# Shaping a minibinder for an XRE family regulator

The target is an XRE family transcriptional regulator with a cupin sensor, from Pseudomonadota.

Target sequence: MNERITPPDDGRASDPHVGSNLRNLRKAKGLSLQRLAEASGVSVGMISQVERGLANPSMRLLTSLRRALNISMQELFGDVATAAPSNADPHFVRRRENRPVIDLGTLHKELLTPTDRHHLQIMILRLEPGGESGGKALSYPAEKGGLVLAGKVMLSVDGEVAEMTEGDSFVFDSVRPHFLRNSSDAPAEVLWIIGAVQFDRHL

Starting binder sequence: SDEGLSPEERARRARIRPELDHLAALIAFLRADGQVDPEIVDDLEDLLRFTRRTMSSRALGYLTLVVRSALEGNY

The predicted pose of the binder on its target:
């Protein structure tokens, strides 16, 4: 089957981001265009055009390139190549300046843990006056807990209510209905942790 | 999970999920049909898993293009 370059349709397959990821990953592996061409069986010209976003590569071509680079297809499509070399930090570290923020109006969520963590999520909730965070109980065994970093919040768990201020901490089963509300006139911040239930404590 | 997503992001993901389910069925057909190199099907499945996890519009767009092209014999 001959390699085929399809015409641009909406720019997604020829998105320079995929090409720049390829270039960055190739350089990280210490390979010249010539060496990658030899290892992959793809011409130097084609690799160059793909890297510059000038060609719309077939799946066969991308598979050949990822195999030669010994990388996953996910690495070609991820954002890893757009960050400062993440090699300067271990993958389990997230720097303050790199935290994603989800803006929900009177509630902001700052994500402290990488998205590929399945058993522990840590975030900072910022609640403006009148802000709320809460919703449906989780359908699996997990716990939520945290610490008030600033201001005042009200936590309701299964109808039981506690007002909390800076320094106060909490934990509860995530399957119970719950919500967090800032009924005060000043902003509040809460360290919010969601974790899967474990067998034993280490105390 | 959808907890904490903006309304716009939640709506976007709701539009994408049916497309991902359809693409999953097409990729399963490509594997069962046997005309496409299994390594390419494995990579399509890997990209599908990535797209489901991240909801990346770039990955979805490329996956759509290449799966439809593969059904036409162009991959």
């Amino acid at each position: 089957m001959n390699e085929r370059i399809t015409p641009p349709d909406d720019g997604r397959a020829s998105d320079p981001h995929v090409g720049s990821n390829l270039r960055n990953l190739r350089k990280a592996k210490g390979l010249s265009l010539q060496r990658l061409a030899e290892a992959s069986g793809v011409s130097v010209g084609m690799i160059s055009q793909v890297e510059r976003g000038l060609a719309n590569p077939s799946m066969r071509l991308l598979t050949s390139l990822r195999r030669a680079l010994n990388i996953s297809m996910q690495e070609l499509f991820g954002d890893v190549a757009t960050a400062a070399p993440s090699n300067a930090d271990p993958h389990f570290v997230r720097r303050r300046e790199n935290r994603p923020v989800i803006d929900l109006g009177t509630l902001h969520k700052e994500l402290l843990t990488p998205t590929d963590r399945h058993h522990l999520q840590i975030m900072i909730l910022r609640l403006e006056p009148g802000g709320e965070s809460g919703g449906k109980a989780l359908s699996y065994p997990a716990e939520k807990g945290g610490l008030v970093l600033a201001g005042k919040v009200m936590l309701s768990v299964d109808g039981e209510v506690a007002e909390m201020t800076e320094g106060d901490s909490f934990v509860f089963d995530s399957v119970r209905p719950h919500f967090l509300r800032n009924s005060s006139d000043a902003p509040a911040e809460v360290l919010w942790i969601i974790g899967a239930v474990q067998f034993d404590r280490h105390l | 999970s959808d907890e904490g997503l903006s309304p716009e992001e939640r709506a976007r993901r709701a539009r994408i999920r049916p497309e991902l389910d359809h693409l999953a069925a097409l990729i399963a057909f490509l594997r069962a049909d046997g005309q496409v190199d299994p390594e390419i099907v494995d990579d399509l499945e890997d990209l599908l898993r990535f797209t489901r996890r991240t909801m990346s519009s770039r990955a979805l767009g490329y996956l759509t293009l290449v799966v439809r092209s593969a059904l036409e014999g162009n991959y």

Every structure and binding outcome described here comes from computational prediction, not measurement.

## Mutant 1

Q: With Asn74Ser in the binder, is binding tightened or loosened?

A: Seemingly neither, by prediction, so the starting design remains the incumbent. Asn74 sits in a loop and only grazes target Arg4. Serine finds no lasting partner, and although the pose shifts, there was probably little to lose.

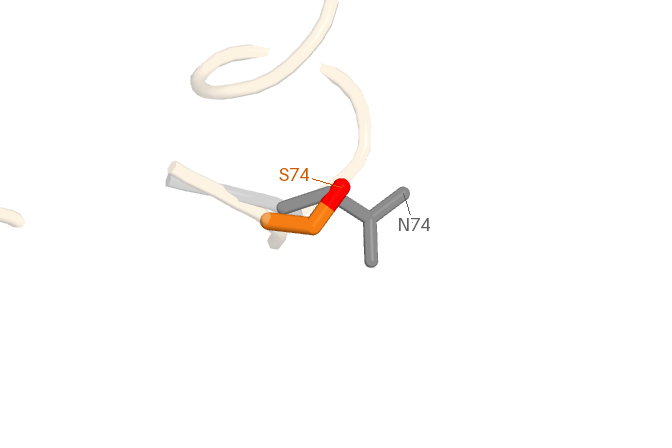
Asn74Ser with the old binder overlaid on the new pose, old side chain gray and new orange; target residues, blue in other close-ups, are too distant to draw. Dashes in these pictures mark polar contacts in a single prediction; the discussion ignores those that don't recur across predictions.

## Mutant 2

Q: In which direction does Gly4Ile/Ile40Phe/Tyr75Gln push binding?

A: Downward, as modelled, with no reliable pose. In the incumbent, Ile40 in helix 2 rests against target Met59 and Arg60, and the terminal Tyr75 meets Arg60 through packing and a backbone hydrogen bond. Binder loop residue Gly4 has no steady partner. Disturbing the fit around target Arg60 may be the cost.

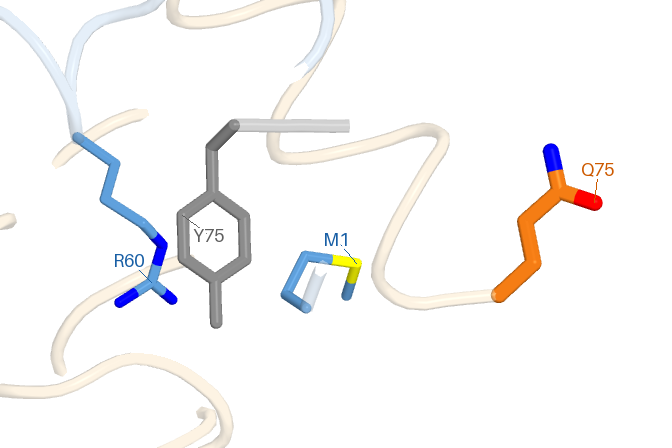
Tyr75Gln on the incumbent's pose, with target Met1 and Arg60.

## Mutant 3

Q: Say we put Phe50Thr/Tyr62Met/Asn74Tyr into the binder. Gain, loss, or no real change?

A: A predicted loss, and the binder's placement becomes uncertain. Two interface rings disappear: Phe50 in helix 2 covered target Gln74, Phe77 and Gly78, while Tyr62 in helix 3 lay against target Met59, Leu62 and Phe77. Uncovering this largely hydrophobic patch plausibly matters more than replacing the binder's peripheral Asn74.

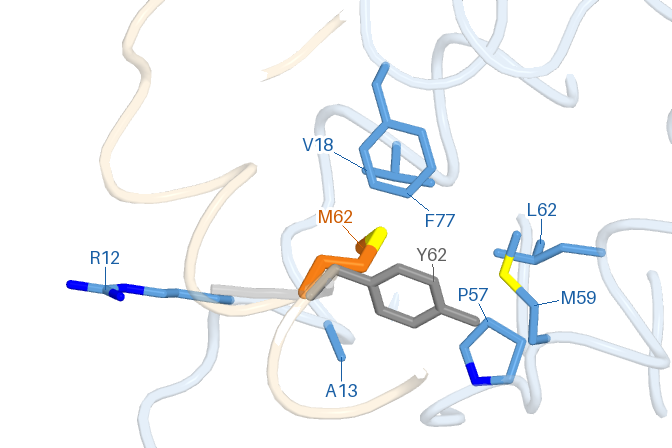
Tyr62Met on the incumbent's pose, near target Met59, Leu62 and Phe77.

## Mutant 4

Q: Does Gly4Glu/Asp43Asn/Tyr75Val make this a weaker binder?

A: Yes, it is predicted to be weaker, and no dependable pose emerges. Binder Asp43, in helix 2, forms a salt bridge with target Arg66 and a hydrogen bond with Thr63. Asparagine lacks the charge for that bridge, and valine offers target Arg60 less surface than tyrosine did. Either could contribute.

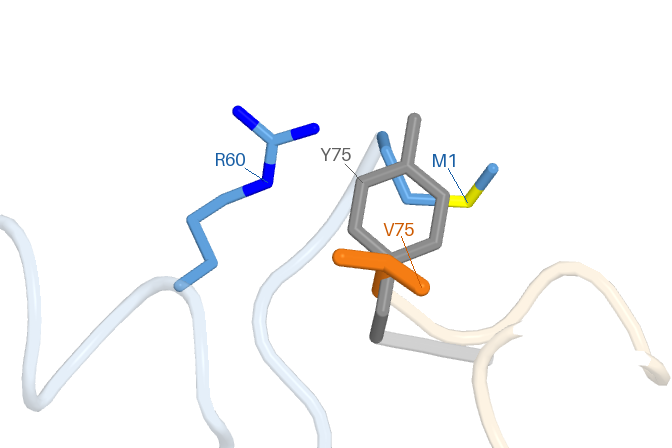
Tyr75Val on the incumbent's pose, with target Met1 and Arg60.

## Mutant 5

Q: With Asp43Tyr/Ser57Leu, is binding tightened or loosened?

A: Loosened, by the look of the prediction, which cannot place the binder securely. Ser57 in helix 3 had no stable target contact, so suspicion falls on Asp43Tyr, which puts a bulky neutral ring where a small acid paired with target Arg66.

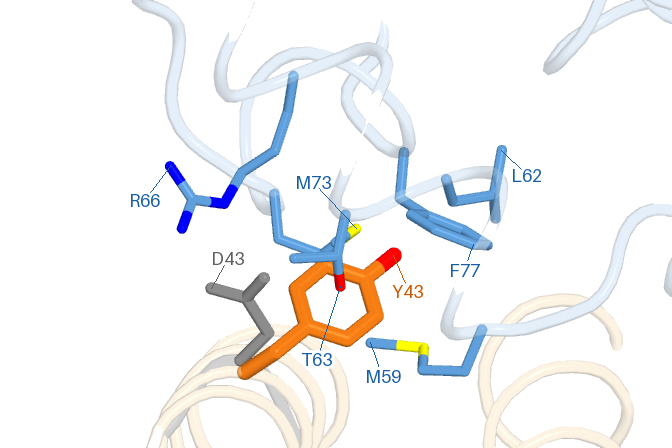
Asp43Tyr on the incumbent's pose, near target Thr63, Arg66 and Met73.

## Mutant 6

Q: In which direction does Ala59Val/Val66Phe push binding?

A: Sharply upward in the prediction, making this the new incumbent. Both changes enlarge hydrophobic side chains in helix 3. Binder Val59 presses against target Phe77, which alanine only brushed. Binder Phe66 reaches target Leu62 and Phe77 as well as Met59, valine's old partner.

The pose also shifts, bringing binder Leu26 against target Val197 and Phe199. Better filling of the hydrophobic patch is the likely benefit, though neither change can claim it alone.

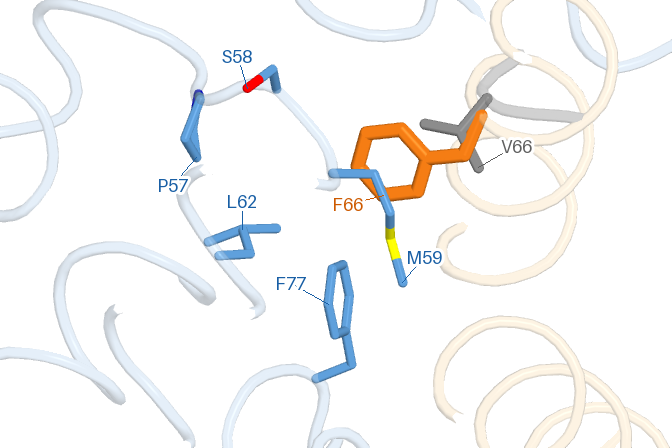
Val66Phe with the old binder overlaid on the new pose, near target Met59, Leu62 and Phe77.

## Mutant 7

Q: Say we add Phe29Tyr/Leu47Lys/Phe66Arg. Gain, loss, or no real change?

A: A large predicted loss, without a trustworthy pose. Binder Leu47, in helix 2, and Phe66 both contact target Met59 and Phe77, and burying positive charges there should be costly. Phe29 in helix 1 also gains a hydroxyl near target Leu138, Tyr140 and Phe199, with an effect that cannot be separated.

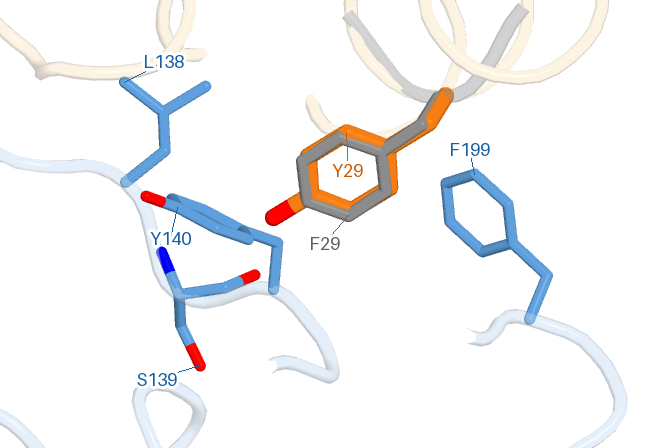
Phe29Tyr on the incumbent's pose, near target Leu138, Tyr140 and Phe199.

## Mutant 8

Q: Would Ile40Leu/Tyr62Arg/Phe66Ile weaken the binder?

A: Yes, greatly, according to the prediction, and the pose is unresolved. Binder Tyr62 and Phe66 both lay against target Phe77, so exchanging them for a charge and a smaller side chain probably strips away useful packing. Leucine at binder position 40 may also fit differently against target Met59, Arg60 and Thr63.

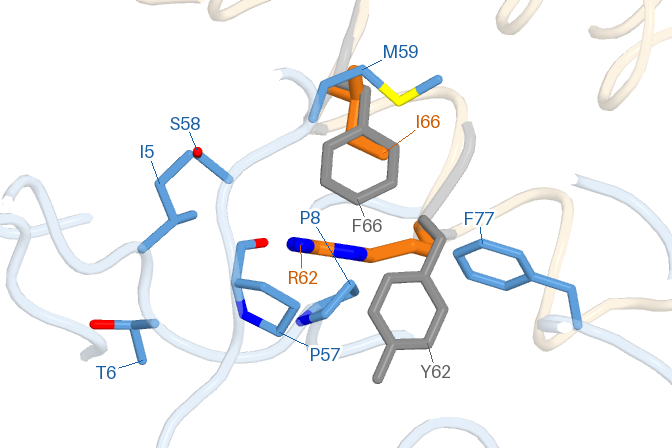
Tyr62Arg/Phe66Ile on the incumbent's pose, near target Pro57, Met59 and Phe77.

## Mutant 9

Q: With Ser56Glu/Gly61Tyr/Arg68Thr, is binding tightened or loosened?

A: Seemingly neither, as computed, so the incumbent stays. In helix 3, Tyr61 gains packing against target Arg94, Pro100, Leu111 and Thr115. Binder Thr68, however, gives up arginine's hydrogen bond to the target His118 backbone and its contact with Gln121. Binder loop position 56 remains unengaged. The gains and losses may simply cancel.

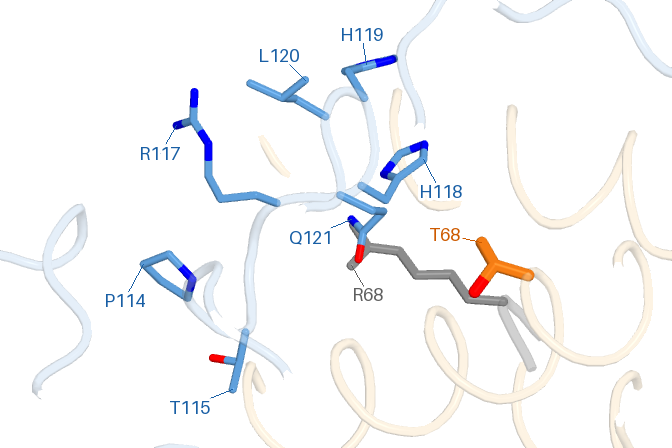
Arg68Thr, near target Arg117, His118 and Gln121.

## Mutant 10

Q: In which direction does His22Gln/Leu47Phe push binding?

A: Steeply downward, as modelled. In helix 1, Gln22 trades packing against target Val197 for a hydrogen bond to its backbone and contact with His118. Binder Phe47 keeps target Phe77 but loses Met59 and Met73, while binder Asp46 loses backbone-mediated hydrogen bonds with target Met73 and Gln74. The ring may be too bulky to let helix 2 seat properly, although it is not tested alone.

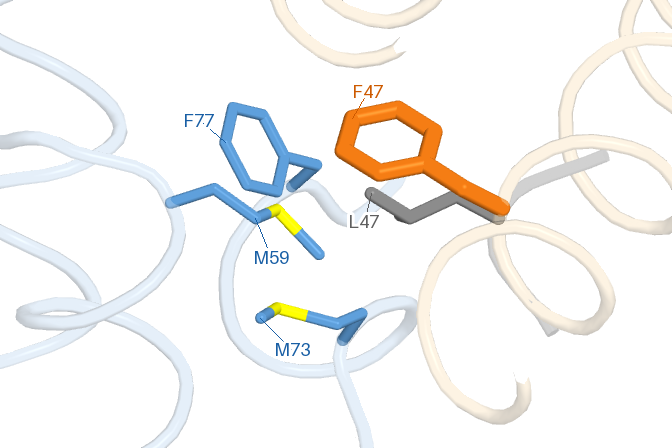
Leu47Phe, with target Met59, Met73 and Phe77.

## Mutant 11

Q: Say we introduce Asp43Tyr/Phe50Tyr/Phe66Ile. Gain, loss, or no real change?

A: A heavy computed loss, with no convincing pose. The binder gives up the acid facing target Arg66, adds a hydroxyl near target Gln74 and Gly78, and loses the ring spanning target Met59, Leu62 and Phe77. Any of these could be responsible.

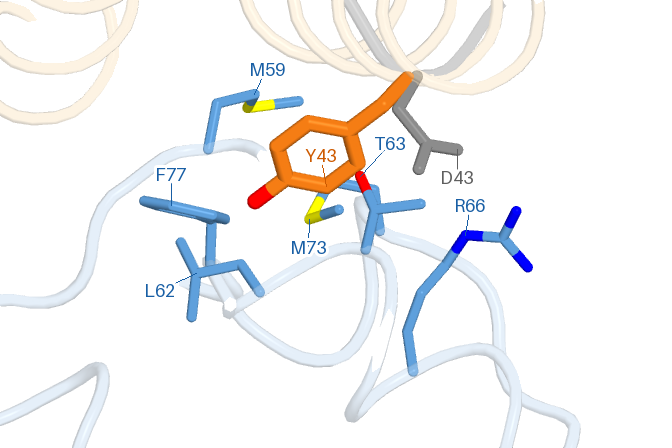
Asp43Tyr on the incumbent's pose, near target Met59, Thr63 and Arg66.

## Mutant 12

Q: Does Ser56Tyr/Phe66Ile/Ala70Trp make a weaker binder?

A: Yes, it is expected to be weaker. In a shifted pose, binder Tyr56 gains a hydrogen bond to target Asp79, and binder Trp70 meets target Asp9 and Asp10, where alanine had skimmed Leu138. But binder Ile66 leaves the hydrophobic patch for target Arg12. New contacts with polar residues apparently cannot replace that packing.

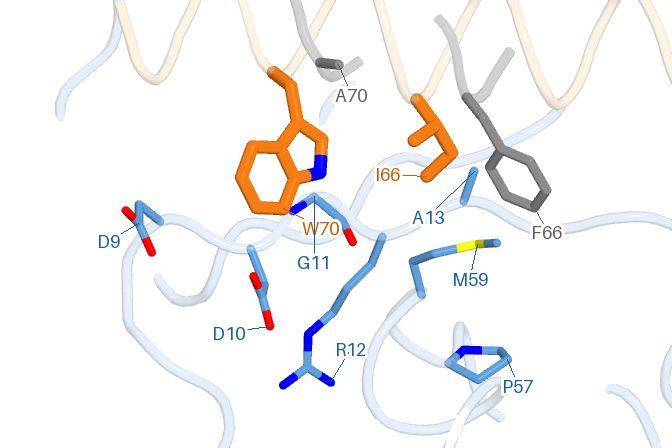
Phe66Ile/Ala70Trp, near target Asp9, Asp10, Arg12 and Met59.

## Mutant 13

Q: With Glu19Gln/Tyr62Trp/Arg68Glu, is binding tightened or loosened?

A: Tightened, by prediction, and all three changes enter the incumbent. In helix 1, Gln19 hydrogen bonds to the backbone of target Asp116 and Arg117, which glutamate scarcely reached. Removing a negative charge may ease that approach, and binder Arg15 now forms a salt bridge with target Asp116.

Binder Trp62 adds contacts with target Asn56 and Pro57, while binder Glu68 keeps target Gln121 but loses the bond to His118. This mutant alone cannot show which change helps.

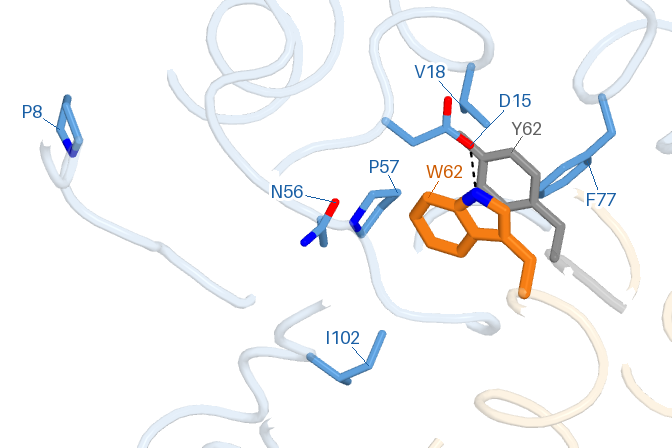
Tyr62Trp, near target Asp15, Asn56, Pro57 and Phe77.

## Mutant 14

Q: In which direction does Asp43Pro push binding?

A: Downward, in the prediction. Proline still touches target Met59 and Met73, but the hydrogen bond to Thr63 and salt bridge to Arg66 vanish. Every mutant replacing binder Asp43 has fared worse, suggesting the acid matters, though proline may also distort helix 2.

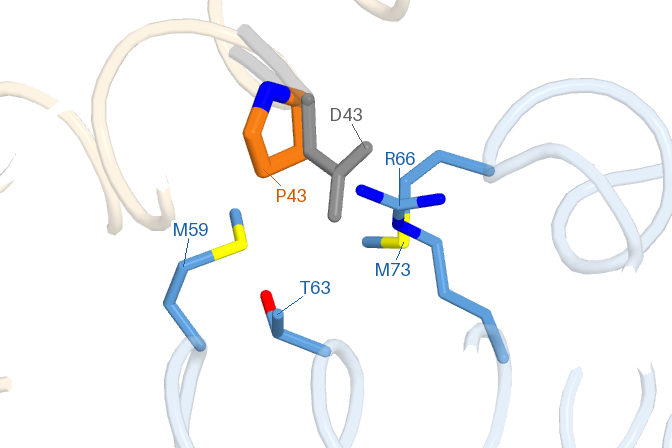
Asp43Pro, with target Met59, Thr63, Arg66 and Met73.

## Mutant 15

Q: Say we make the change Trp62Tyr. Gain, loss, or no real change?

A: A predicted gain, and a new incumbent. The restored tyrosine lies against target Asp15 and Pro100, giving up tryptophan's hydrogen bond and broader packing. Those local contacts do not explain the gain, but binder Phe50 and Thr54 now reach target Val80, perhaps reflecting better seating. Mutant 13's advantage therefore seems to come from Glu19Gln, Arg68Glu or both.

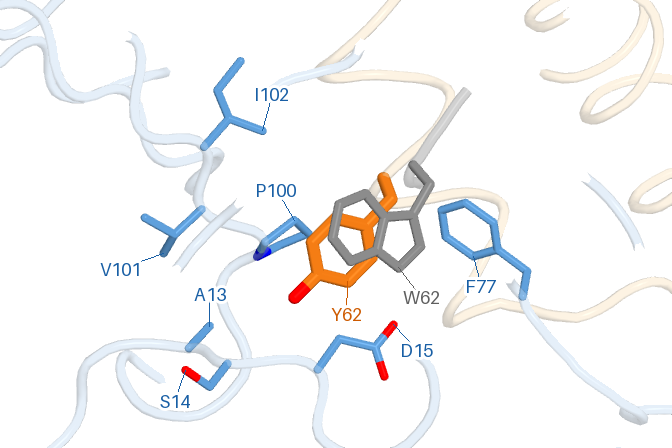
Trp62Tyr, near target Asp15, Phe77 and Pro100.

## Mutant 16

Q: Would His22Arg make this a weaker binder?

A: Not weaker, just about equivalent as modelled, so the incumbent keeps histidine. Both side chains lean on target His118 and hydrogen bond to its backbone, so arginine appears to do the same job.

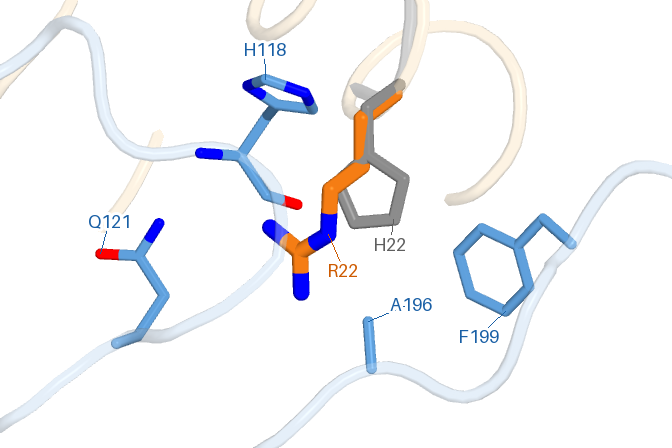
His22Arg, with target His118, Gln121, Ala196 and Phe199.

## What this target wants

The best design is mutant 15, predicted to bind far better than the start. It carries Glu19Gln/Ala59Val/Val66Phe/Arg68Glu.

Final binder sequence: SDEGLSPEERARRARIRPQLDHLAALIAFLRADGQVDPEIVDDLEDLLRFTRRTMSSRVLGYLTLFVESALEGNY

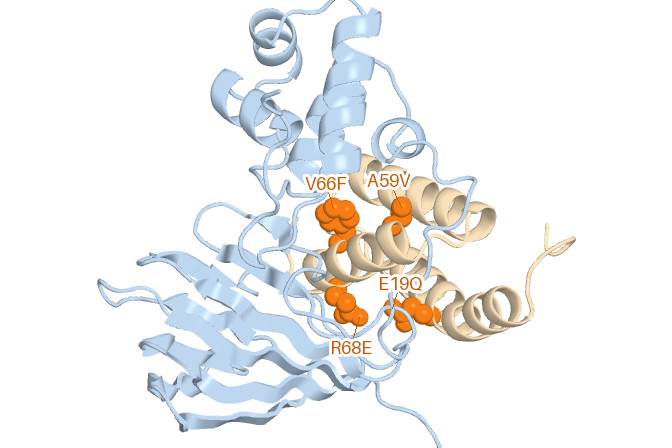
The final complex, with the target pale blue, the binder pale orange and side chains that differ from the start as orange spheres.

The predictions favor close hydrophobic coverage of target Met59, Leu62, Met73 and Phe77. The binder supplies it with aromatic Phe50 and Phe66 and aliphatic Ile40, Leu47 and Val59. Beside this patch, they favor an acid at binder position 43 to pair with target Arg66 and Thr63.

At binder position 62, tyrosine is preferred to tryptophan. Binder Gln19 and Glu68 are favored as a pair, near target His118 and Gln121, while binder position 22 accepts histidine or arginine.

The predictions argue against replacing binder Asp43, shrinking Phe66, enlarging Leu47 or putting charges into the hydrophobic patch, although most of those warnings rest on combined changes.